Substitutions in a minibinder against a DksA/TraR zinc finger protein

The target was the zinc finger DksA/TraR C4-type domain-containing protein from Candidatus Magasanikbacteria, possibly just one domain of it.

Target sequence: MNSPLSKEFLADIKKALDEQKTRLTNQLAEFTNKESGTAFPSYGEGEDESAEEVATYDANLQLVDTLNSEMRDVVDSMSRFEKGTYGVCKYCQKPIDEQRLRARPTSSSCVACKKALTQEL

Starting binder: SDLELIQLITKLKQAASDALDDVIEEGGGGVAVAVAIYTSLMDLLNAMQEAVMRRIRRRRRRRRRRSSQ

Modelled complex:
Amino acid sequence: MNSPLSKEFLADIKKALDEQKTRLTNQLAEFTNKESGTAFPSYGEGEDESAEEVATYDANLQLVDTLNSEMRDVVDSMSRFEKGTYGVCKYCQKPIDEQRLRARPTSSSCVACKKALTQEL
Amino acid sequence: SDLELIQLITKLKQAASDALDDVIEEGGGGVAVAVAIYTSLMDLLNAMQEAVMRRIRRRRRRRRRRSSQ
């Protein structure tokens, strides 16, 4: 009938995903221009640009990239939840370990497939 | 620098994930402890990332105030 994942487990996961999505949305709104989805670069207008301004720009880009990647993972996991494929490895179709899902609700692959992908050159 | 710290946080998150996956693959009685350690470490790393974000946001506010004067 159903997978080894209980309804209570799935409810806990759904709540965690919703909370993560809300947090990421707020963080992105504070850190990016929503229309462009990028960090707000700082340029000196009529004043010289400093090394601090350049370093801040690079740090902004890295943070936005990280937050966008995390948001994509959350949205993808929510989609799999809606389709009924949550908790199933997208490569081999076997169940993902419940403890892995509890630690990382956005996991989309089992350990074996993850390792096979990172071992290939 | 802030960039170096962000890169270190990212690398540590990946290392923590890999370590947890190794324990899960081995199985046995250590998985619950590894999950607890992983969760605590990720909470710490996320808090450090948030601190960097607040510093960068504070810097941007100071720059805008200077430009508007």

All structures and binding effects described here came from a prediction model, and none was measured in a lab.

1. L20F/D21S was strongly disfavored by the calculation. On the binder's first helix, D21 had formed salt bridges with target R100, R104 and K114, while L20 only grazed target A103. The mutant could not be placed reliably. Losing an acid beside that basic cluster was a plausible cause, though the bulkier phenylalanine may have contributed.

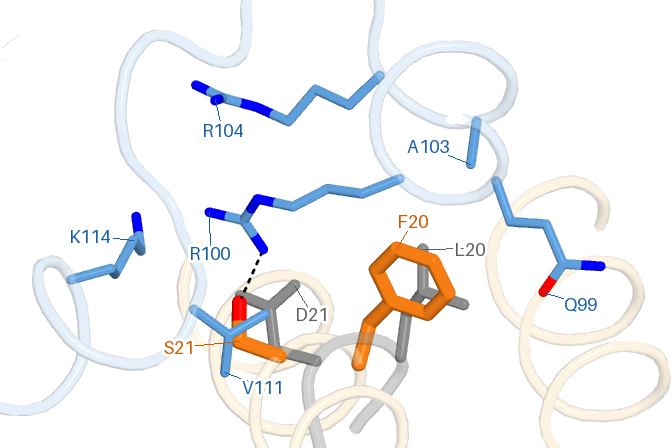
L20F/D21S, with old side chains in gray, new ones in orange, and target residues including R100, A103, R104 and K114 in blue. Dashes in these pictures mark polar contacts in a single prediction; a bond that most other predictions lack is treated as absent in the text.

2. I6V/D21E/Y38N/R60E was predicted to bind far more weakly than the reference, still the starting design. Binder I6 had packed against target A59, Q62 and L63, Y38 against target A103 and R104, and R60 had hydrogen-bonded to the backbone of target E30. D21E kept the charge but lengthened its reach. With no dependable pose, these effects could not be separated.

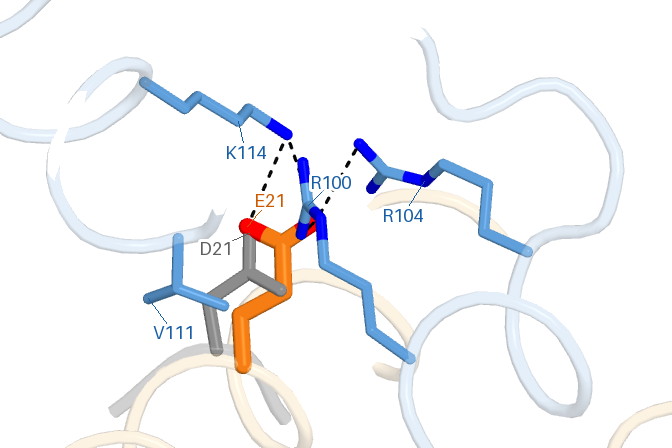
D21E with target R100, R104, V111 and K114.

3. K13L/E50A was much less likely to bind, by the model. Leucine could not maintain binder K13's salt bridge to target E70, and position 50 on the second helix had only marginal contact before and after. Binder L3 also lost target D58 and A59, and M53 shifted from target L63 toward E30. New polar contacts elsewhere evidently did not compensate.

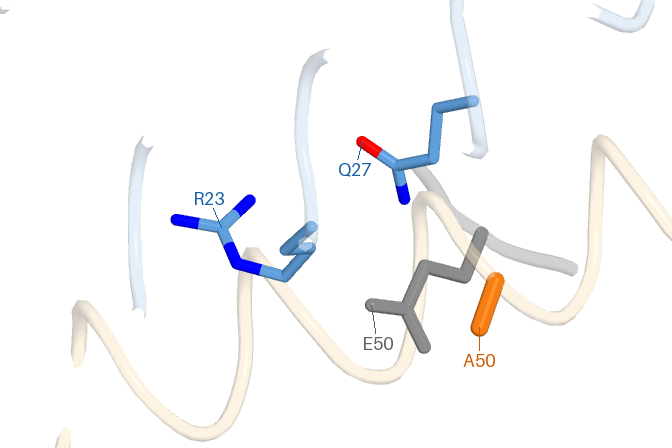
E50A with target R23 and Q27.

4. K13G/E25Q left predicted binding about the same, and the reference stayed. Binder Q25 still packed on target V111, and a hydrogen bond replaced the salt bridge to target K115. The link to target E70 vanished again, suggesting that its loss alone did not explain mutant 3.

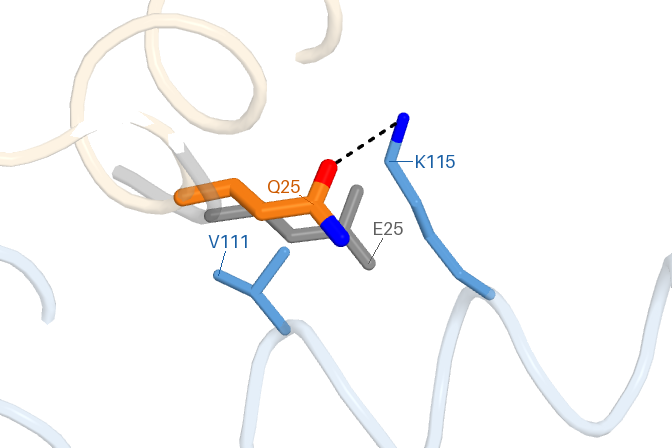
E25Q with target V111 and K115.

5. Q14E/Y38V/I56Y/R60F was predicted to destabilize the complex severely. Binder Q14 had been peripheral, but I56 had rested against target F31 and A59. Aromatic rings at 56 and 60 may have crowded that surface, while valine at 38 offered less reach toward target A103 and R104. No trustworthy pose emerged to check this.

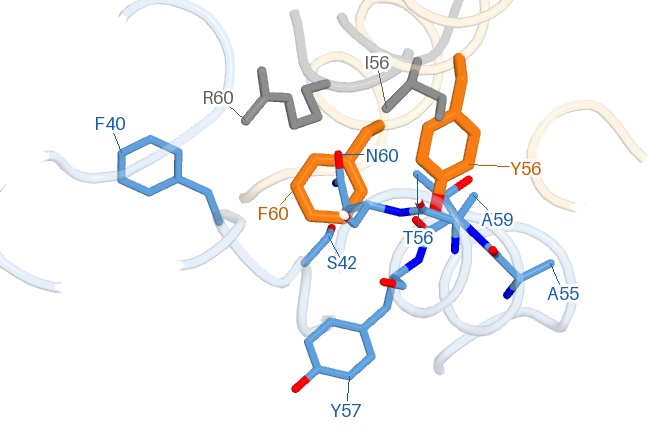
I56Y/R60F laid onto the earlier design's pose, with target residues including F40, T56, A59 and N60.

6. Q7L/D18Y was expected to be a weaker binder. The new leucine packed on target Q62, but its binder neighbors L3 and I6 lost some of their packing on that target helix. Tyrosine also gave up binder D18's salt bridge to target K114, a further hint that this basic patch preferred acids.

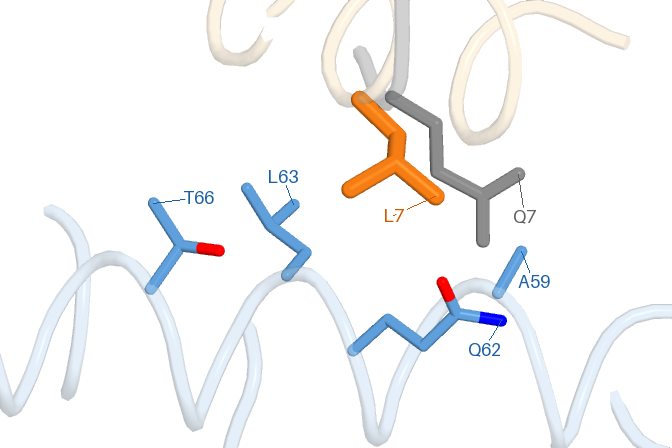
Q7L with target A59, Q62, L63 and T66, the old binder laid onto the new pose.

7. S17N/R57L was predicted to bind more tightly and became the reference. Binder R57 had only brushed target E30 and F31, whereas leucine packed against both, a natural fit beside an aromatic ring. Binder N17 stayed against target R104 without serine's hydrogen bonds to R104 and K114. The added packing was an appealing explanation, but neither substitution was tested alone.

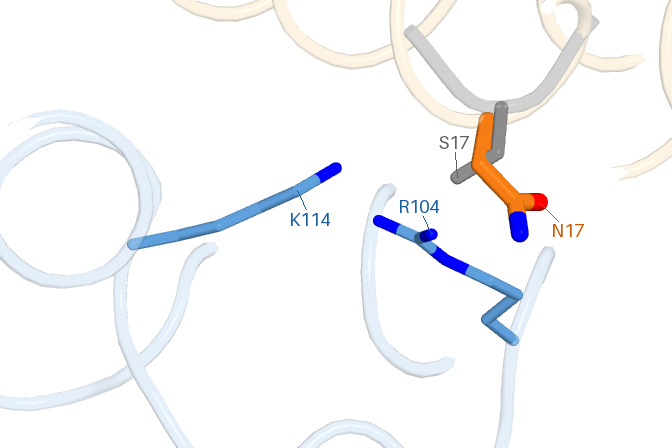
S17N with target R104 and K114.

8. Q7V/L20R/E50N/R64N was expected to be a much weaker binder. In the reference, binder E50 had hydrogen-bonded to target Q27 and R64 had lain against target G37. L20R put a positive charge near target A103, next to R104, so repulsion was possible. The mutant had no convincing pose, which left this a guess.

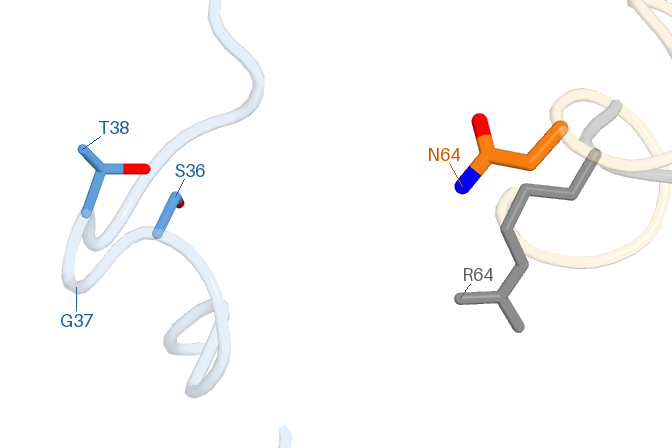
R64N with target S36, G37 and T38.

9. D21N/I24V was disfavored by the calculation. Binder N21 hydrogen-bonded to target R100 but could not form aspartate's salt bridges to R100 and K114, and binder D18 lost its own bridge to K114. The shorter V24 reached target D97 but no longer R100. Since asparagine has nearly aspartate's shape, charge probably mattered, although the lost packing could have too.

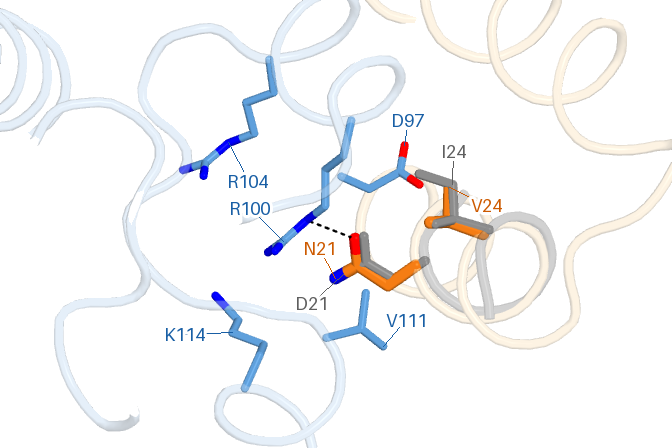
D21N/I24V with target D97, R100, R104, V111 and K114.

10. M53G/R63F was more likely to bind, by the model, and was carried forward as the reference. Binder F63 traded a salt bridge with target E53 for packing across E52, E53 and T56. Glycine gave up most of binder M53's contact with target Q27, F31 and L63, while binder I56 gained target N60. Removing bulk may have let the helix settle differently, but the contacts did not clearly explain the gain.

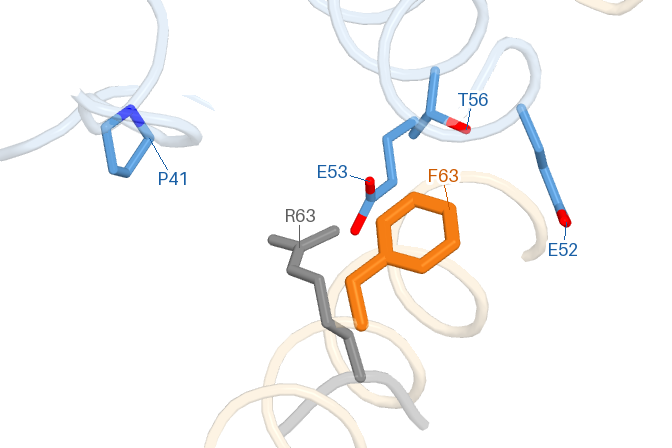
R63F with target P41, E52, E53 and T56.

11. Q7R/E26A made no real difference to predicted binding and was not kept. Arginine lay against target Q62 as glutamine had, and binder position 26 had no lasting target contact in either form.

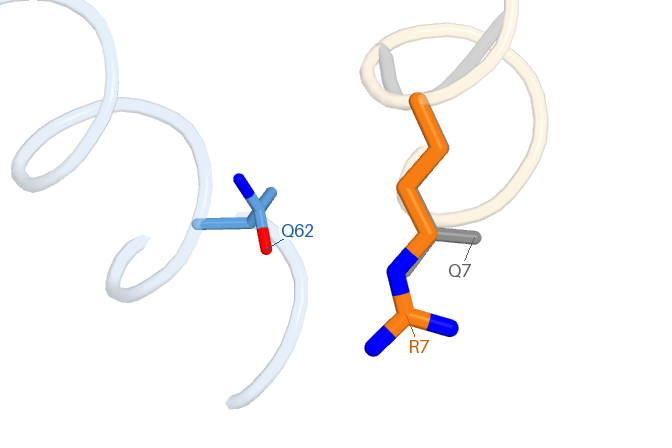
Q7R with target Q62.

12. With I24L/Y38N, the calculation showed no clear preference, so the reference stood. Binder L24 kept target R100 but lost D97, and N38 retained only a trace of tyrosine's contact with target A103. Binder E50 gained a salt bridge to target R23, which may have offset this. The tyrosine appeared dispensable here.

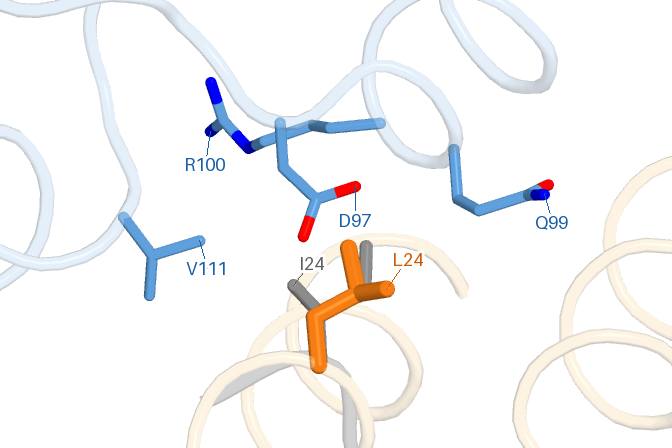
I24L with target D97, Q99, R100 and V111.

13. K13F/V35A was predicted to bind more weakly. Phenylalanine found no stable partner in place of target E70, and alanine lost binder V35's packing on target A103. Binder E50's hydrogen bond to target Q27 also disappeared. Because glycine had been tolerated at 13, the lost valine packing or an ill-suited hydrophobic group at 13 seemed likelier causes than the missing charge.

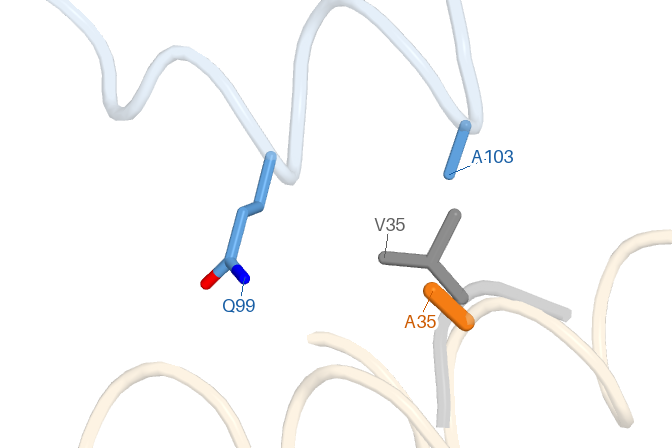
V35A with target Q99 and A103.

14. K13S/E50D/L57N/R64V was predicted to destabilize the complex. Binder S13 lost target E70, the shorter D50 no longer hydrogen-bonded to target Q27, and N57 kept target F31 but lost E30. Position 64 stayed marginal. This fitted a preference for reach at 50 and a nonpolar group at 57, without isolating either.

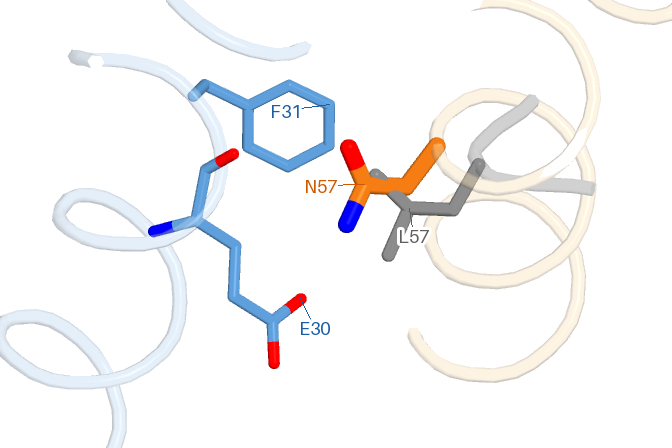
L57N with target E30 and F31.

15. I6M/Q7V/E50N/F63N was heavily disfavored by the calculation. Binder M6 left target A59 and Q62 for F31 while keeping L63, V7 made only glancing contacts, and binder L3 lost target D58 and Q62. N50 preserved the hydrogen bond to target Q27, but binder N63 had no consistent partner. Displacement of the first helix's N-terminal end may have been costly.

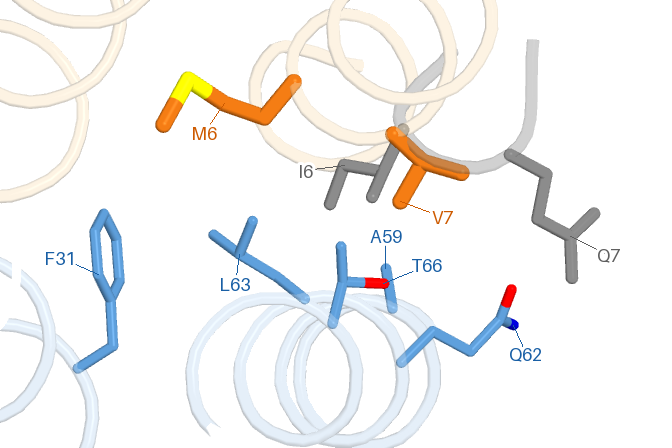
I6M/Q7V with target F31, A59, Q62, L63 and T66.

16. D2L/V52T/F63N/S67H was expected to be a stronger binder and replaced the reference. This time binder N63 hydrogen-bonded to target E52 and packed on E53. H67 hydrogen-bonded to and packed on target E53, where serine had made no steady contact. Binder position 2 still only skimmed target A59, and 52 stayed off the interface. Hydrogen-bond donors plausibly suited these glutamates, though the contrast with mutant 15 showed that N63's contacts depended on context.

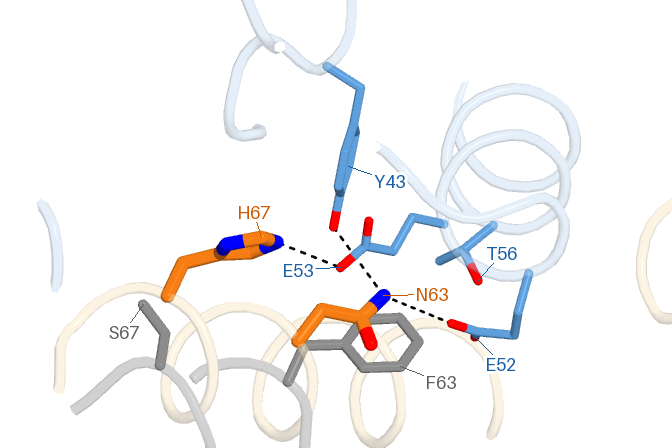
F63N/S67H with target Y43, E52, E53 and T56.

Mutant 16 was the best design overall, carrying D2L/S17N/V52T/M53G/R57L/R63N/S67H relative to the start. It was predicted to bind far more tightly than the starting design, with a confidently modelled interface.

Final binder: SLLELIQLITKLKQAANDALDDVIEEGGGGVAVAVAIYTSLMDLLNAMQEATGRRILRRRRRNRRRHSQ

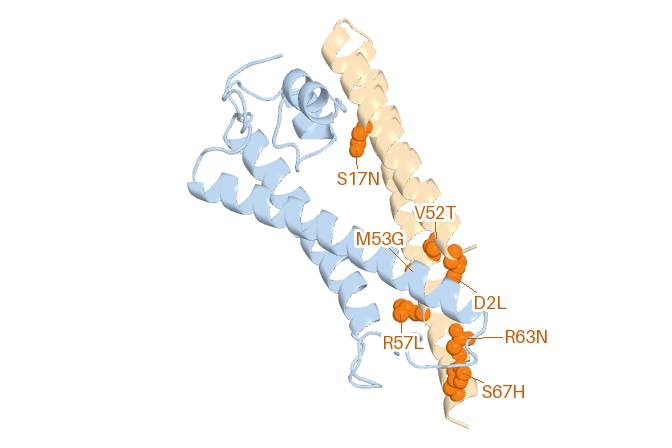
The whole final complex, with the target in pale blue, the binder in pale orange, and side chains that differ from the start as orange spheres.

On the binder's first helix, the predictions favored acids facing the target's basic patch: D18 and D21 toward target K114 and R100, and D22 and E25 toward target K115. Every mutant that replaced D21 fared worse, even with glutamate, although it was never changed alone. Glutamine was tolerated at 25. The best designs also kept aliphatic L3 and I6 against the target helix bearing A59, Q62 and L63, and I24 near target R100.

On the second helix, the predictions favored aliphatic V35 at target A103, I56 at target A59 and L63, and L57 at target E30 and F31. Position 53 did not need a side chain, and glutamate at 50 was replaced only in mutants that fared worse. Near target E52 and E53, the best model had hydrogen-bond donors, binder N63, R66 and H67, though phenylalanine at 63 had also been accommodated.

The calculations argued against removing the acids at binder 18 and 21, disturbing the packing around 3 and 6, and placing bulky residues at 20, large hydrophobic ones at 13, or aromatic rings at 56 and 60. Since substitutions always came in groups, each of these preferences remained an inference.